Scientist: The target is a VOC family protein from Bacteroidota: MEIKMVLLPIVTDDFENTVVFYKKITGKDVSLSAAHDGYQLNLVDHFVILGAVDGPEALEIPSLVNAIFVVDDLEAFWKILEKASKRIIIPVNRVSTGIRFIVEQKDGKVIEYLQLNDN

The starting design is a 63-residue minibinder: MDVSLFLDLLFNGADDDDDDTAEERFNKALKKYEKRVGTVSSRTRRLLLIAGAIFQWFGGDDQ

Predicted structure:
């Protein structure tokens, strides 16, 4: 079992300047951009820069998740986290891009564990 | 790369078949996307998966 990728949400009310900042400190360009349902996103390195077109209230729910751990074997992680977590926020469920769960760990961090769909 | 069109196809596309699994819905959206932009690489498909996963936090996911 392996954490293949860590994505760190950077929720911001100053989207354009935040993107410029993360491009500068990482030396990387935006690898992915999207706008959907009143949100806008640029991926810079491992940082998910996330803003809201409709105002800062829309950012409250996205701010709840501290990181996404993209993993190779979700069931292996679930066997550990089901018992080790402080609480289970969302149990294992299928979403359109893979299978995931969200927990609050004993260190207080809220982490989404996500196994992406295969090719 | 801008993937806003793909997200629209994934989350706002008409449900063509109520029996579709989540993976089948993704693959249908991908086929529609590829008709507009051309065949995507495995790297691009991975970026589309990541984008979809991120936006599933915000209410586009619990249909």
């Amino acid at each position: 079992m392996e954490i293949k990728m860590v994505l760190l949400p950077i929720v911001t009310d100053d989207f354009e300047n935040t993107v410029v900042f993360y491009k500068k400190i990482t030396g990387k360009d935006v690898s992915l951009s999207a706008a959907h349902d009143g949100y806008q996103l640029n991926l810079v390195d491992h940082f998910v820069i996330l803003g809201a077109v409709d105002g800062p209230e829309a950012l409250e729910i996205p701010s709840l998740v501290n990181a996404i751990f993209v993993v190779d074997d979700l069931e292996a992680f679930w066997k550990i986290l089901e018992k080790a977590s402080k609480r289970i926020i969302i149990p294992v469920n299928r979403v359109s891009t893979g299978i995931r769960f969200i927990v609050e760990q004993k260190d207080g961090k809220v982490i989404e564990y996500l196994q992406l769909n295969d090719n | 790369m801008d993937v806003s069109l793909f997200l629209d196809l994934l989350f706002n596309g008409a449900d063509d078949d109520d029996d579709d699994t989540a993976e089948e819905r993704f693959n249908k959206a991908l086929k529609k996307y590829e008709k507009r932009v051309g065949t995507v690489s495995s790297r691009t498909r991975r970026l589309l998966l990541i984008a979809g996963a991120i936006f599933q936090w915000f209410g586009g996911d619990d249909q």

How does it sit?

Colleague: All structures and binding outcomes here are computed rather than measured. The binder's third helix lays I50, I54, F55, W57 and F58 against a largely hydrophobic target sheet. Its N-terminus pairs backbone to backbone with target S31 and S33, helix 1 meets target H36, and helix 2 covers target R94 to T97.

Scientist: Would N12D/R45Y/A53E make a stronger or weaker binder?

Colleague: Stronger, by prediction, so it becomes the reference, the design we build on and compare against. In helix 3, E53 adds a hydrogen bond to target T97 and a salt bridge to R100, perhaps offsetting repulsion from target E112. Y45 keeps arginine's bond to the target's D118 backbone, and position 12 still grazes target H36. No substitution can be credited alone.

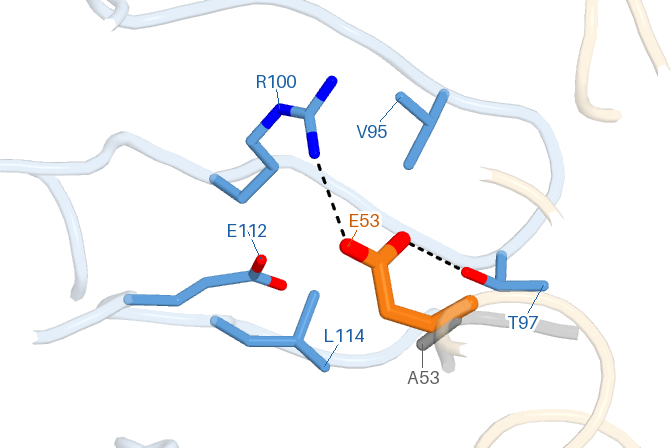
A53E, with the old side chain gray, the new one orange, and target T97, R100 and E112 blue. In every panel, a dashed line is a polar contact in that particular model; only those that persist from model to model count as bonds in the text.

Scientist: Does M1H/A51F/F58Y leave affinity intact?

Colleague: No, predicted affinity drops sharply, and no reliable pose emerges. In the reference, M1 pairs with target S33, A51 skims L32, and F58 lies against Y39, L50, L59 and P62. Extra bulk at 51 or a buried hydroxyl at 58 may fit poorly.

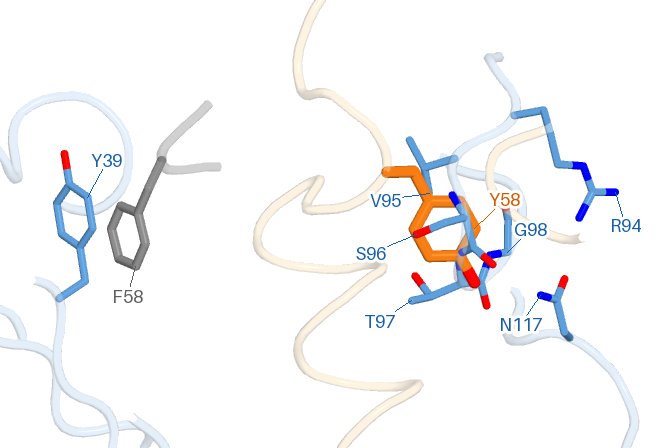
F58Y laid onto the earlier pose, with target Y39, V95 and T97.

Scientist: How does L49F/I50M/A51S fare against the reference?

Colleague: Far worse in the prediction, which cannot place it dependably. L49 normally rests on target T97, L116 and N117, I50 on M5 and L7, and A51 near L32. Reshaping consecutive residues may unseat helix 3.

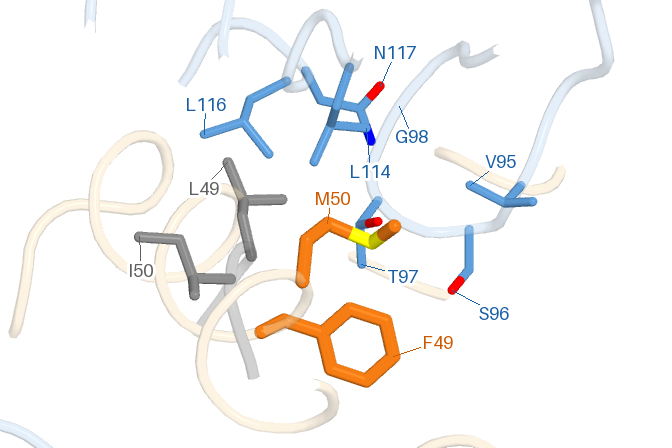
I50M and L49F laid onto the earlier pose, with target T97, L114 and L116.

Scientist: How would Q56S/Q63V change engagement?

Colleague: Predicted engagement is about unchanged, and the reference stays. Shortening Q56 in helix 3 removes its hydrogen bond to target S96, which seems dispensable. The binder's last residue makes no lasting contact either way.

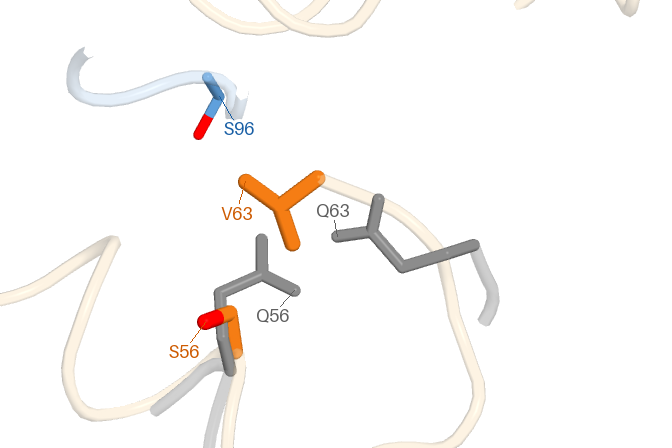
Q63V and Q56S with target S96, the old binder laid onto the new pose.

Scientist: Does L7I/L49F/I54M weaken the interaction?

Colleague: Yes, the modelled interaction weakens. I7 still meets target H36, F49 trades target N117 for V95 and L114, and M54 trades target L50 for I68. Binder Y45 also loses its hold on target D118, so the altered packing may shift helix 3.

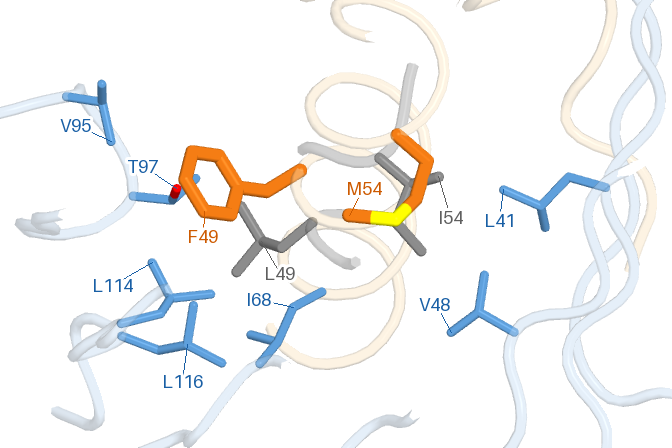
L49F and I54M with target L41, V48, I68, V95 and L114.

Scientist: Does S4M/L49V/F58W bind less or more avidly?

Colleague: Much less avidly, by prediction, with no trustworthy pose. Methionine cannot reproduce S4's hydrogen bond to the target's A35 backbone, valine shortens the reach toward target L116, and tryptophan may crowd the site beside target Y39.

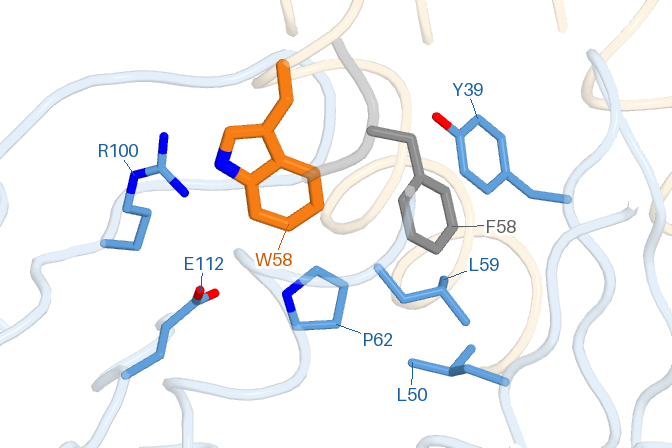
F58W laid onto the earlier pose, with target Y39, L50, L59 and P62.

Scientist: Would R43F/I50V/E53L give a stronger or weaker binder?

Colleague: It is predicted to be far weaker, and its placement is uncertain. R43 only brushes target S31, so likelier causes are trimming I50 beside target M5 and L7, or losing E53's polar links to target T97 and R100.

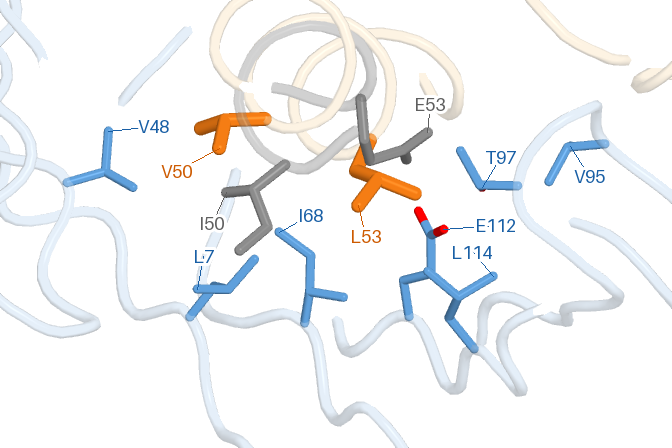
E53L and I50V with target L7, T97, E112 and L114.

Scientist: Does affinity hold with D2N/L47T?

Colleague: No, computed affinity drops. T47 still touches target L32, but N2 loses aspartate's hydrogen bond to target S33, and binder M1 and V3 lose their backbone pairing there. That suggests the N-terminus is a useful anchor.

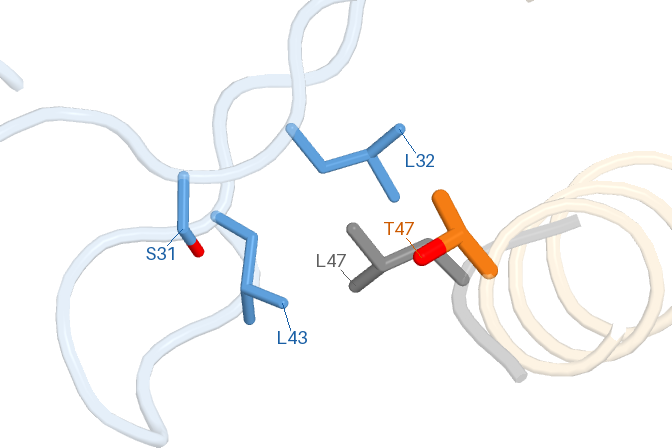
L47T with target S31, L32 and L43.

Scientist: How does the M1R/A22P/E23V candidate fare?

Colleague: About equally in the prediction, so it isn't kept. R1 retains backbone pairing with target S33 and adds S31, bonds that need no particular side chain. In helix 2, P22 meets target V95 and S96 as alanine did, while position 23 stays peripheral.

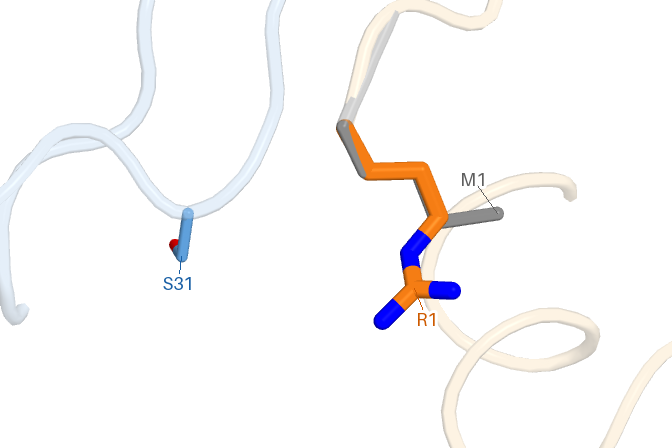
M1R with target S31.

Scientist: What would F26M/R46V/E53Q do to engagement?

Colleague: It greatly weakens predicted engagement, leaving no convincing pose. In the reference, F26 covers target T97 and R46 grazes M5 and L116. Removing that aromatic cover, or the charge pairing E53 with target R100, could contribute, but the effects can't be separated.

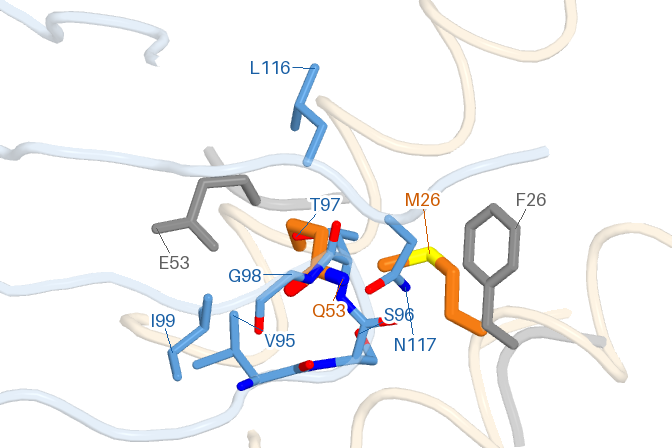
E53Q and F26M laid onto the earlier pose, with target S96, T97 and L116.

Scientist: Does F11V/A22S/I50M loosen the interaction?

Colleague: Yes, severely by prediction, and the binding mode is unresolved. F11's ring ordinarily lies on target H36, A22 on V95 and S96, and I50 on M5 and L7. Each candidate altering I50 fares badly, hinting that its branched shape matters, though it never changes alone.

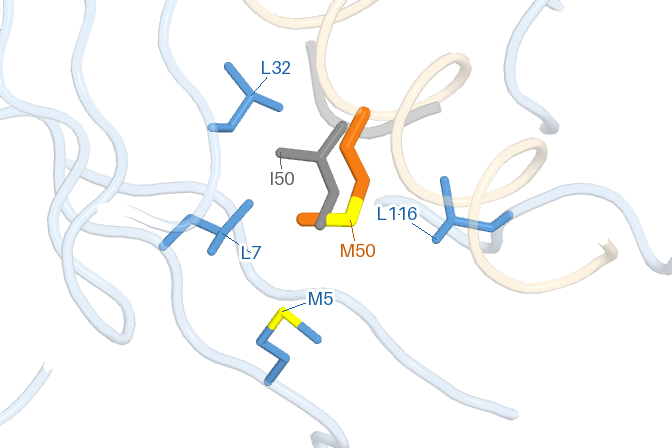
I50M with target M5, L7, L32 and L116.

Scientist: Does M1V/E53S/G60F bind less or more avidly than the reference?

Colleague: Far more avidly, as modelled, and it becomes the reference. Where glycine had no stable contact, F60 reaches from the binder's tail onto target H36, D37 and Y39. S53 gives up the salt bridge but still hydrogen-bonds to target T97, without putting negative charge beside E112. V1 pairs with the backbone of target S31 and S33. Added aromatic packing and reduced repulsion could both help.

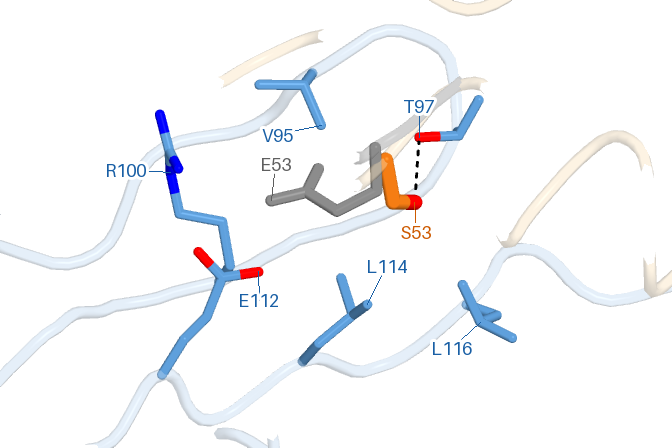
E53S with target T97, R100, E112 and L114.

Scientist: With L48S/G52Q, is the binder stronger or weaker?

Colleague: Much weaker, by prediction, with no credible pose. Both original residues make only glancing contact with target T97, so the contacts don't explain it. Perhaps there is little room for a side chain at 52, or L48 supports the binder's fold.

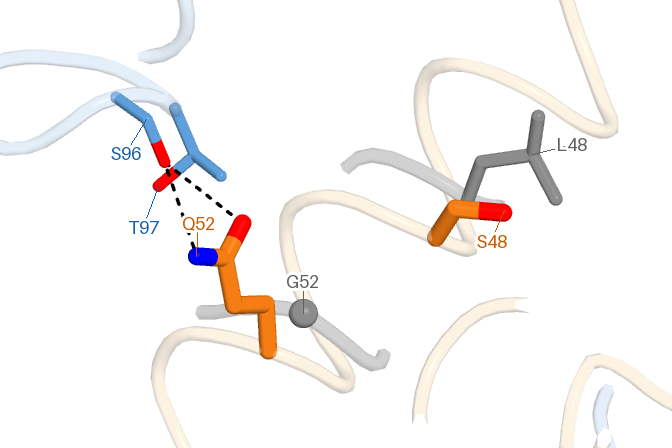
G52Q and L48S with target S96 and T97.

Scientist: Does A22P/Q56S leave affinity where it is?

Colleague: No, predicted affinity actually increases, making this the reference. Position 22 trades target V95 for R94, S56 hydrogen-bonds to target R100 instead of S96, and binder D61 gains packing on target V95. Both substitutions appear in earlier neutral candidates, so the benefit may depend on their pairing, or on S53 leaving target R100 available.

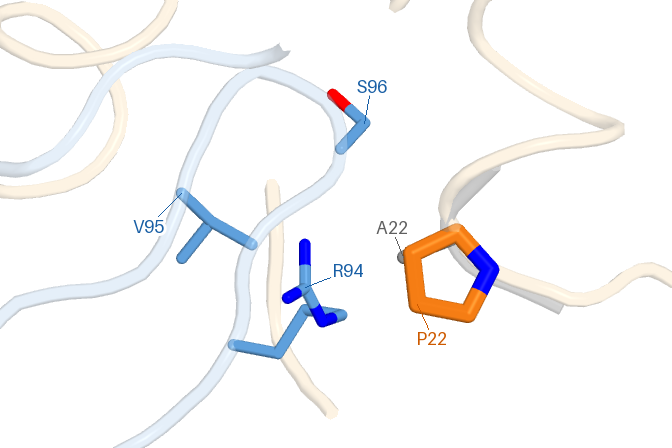
A22P with target R94, V95 and S96.

Scientist: How does D8Y/F58Y/D61R compare?

Colleague: It fares far worse in the prediction and can't be positioned reliably. It replaces aspartates that hydrogen-bond to target H36 and S96, and again adds a hydroxyl to the ring lying against target Y39, L59 and P62. Any of these could be responsible.

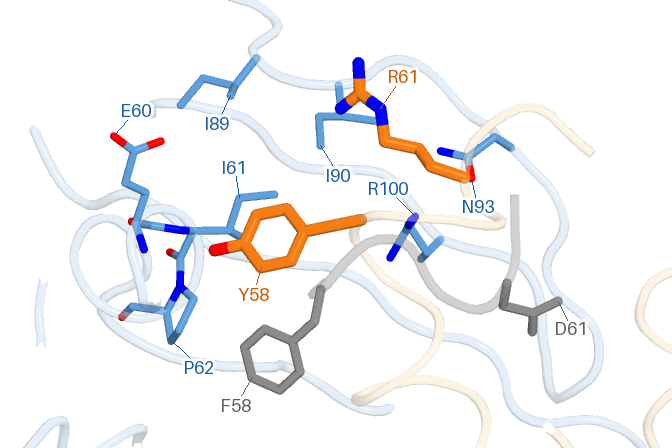
F58Y and D61R laid onto the earlier pose, with target I61, P62 and R100.

Scientist: How would D20L/E23R/I54V affect engagement?

Colleague: Modelled engagement stays about the same, so the reference stands. Binder position 20 remains off the interface. R23 gains contact with target N117 and a bond to the D118 backbone, while the smaller V54 keeps target L41, V48 and L50 but loses I68. Gains and losses may cancel.

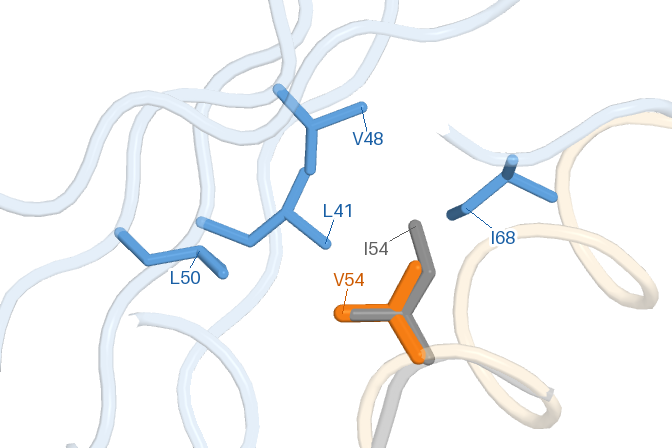
I54V with target L41, V48, L50 and I68.

Scientist: Which design is best overall?

Colleague: The one carrying M1V/N12D/A22P/R45Y/A53S/Q56S/G60F, predicted to bind far better than the start, with a confidently modelled interface: VDVSLFLDLLFDGADDDDDDTPEERFNKALKKYEKRVGTVSSRTYRLLLIAGSIFSWFGFDDQ

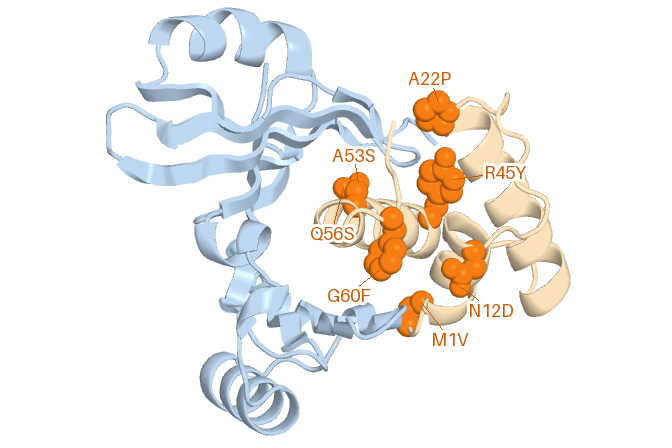
The final complex, with the target pale blue, the binder pale orange, and side chains that differ from the start as orange spheres.

Scientist: What does this target want from a binder?

Colleague: The predictions favor a hydrophobic helix 3 against the target's sheet, with aliphatic L49, I50 and I54 and aromatic F55, W57 and F58. Beside these, they favor small hydrogen-bonding residues at 53 and 56, facing target T97 and R100. Around the edge, they favor N-terminal backbone pairing with target S31 and S33, rings at 11 and 60 near target H36, P22 and F26 over target S96, and aspartates at 8 and 61 to accept hydrogen bonds.

They argue against loosening the N-terminal pairing, reshaping 49 or 50, and enlarging 51, 52 or 58. Since the substitutions always come in groups, each of these preferences is an inference.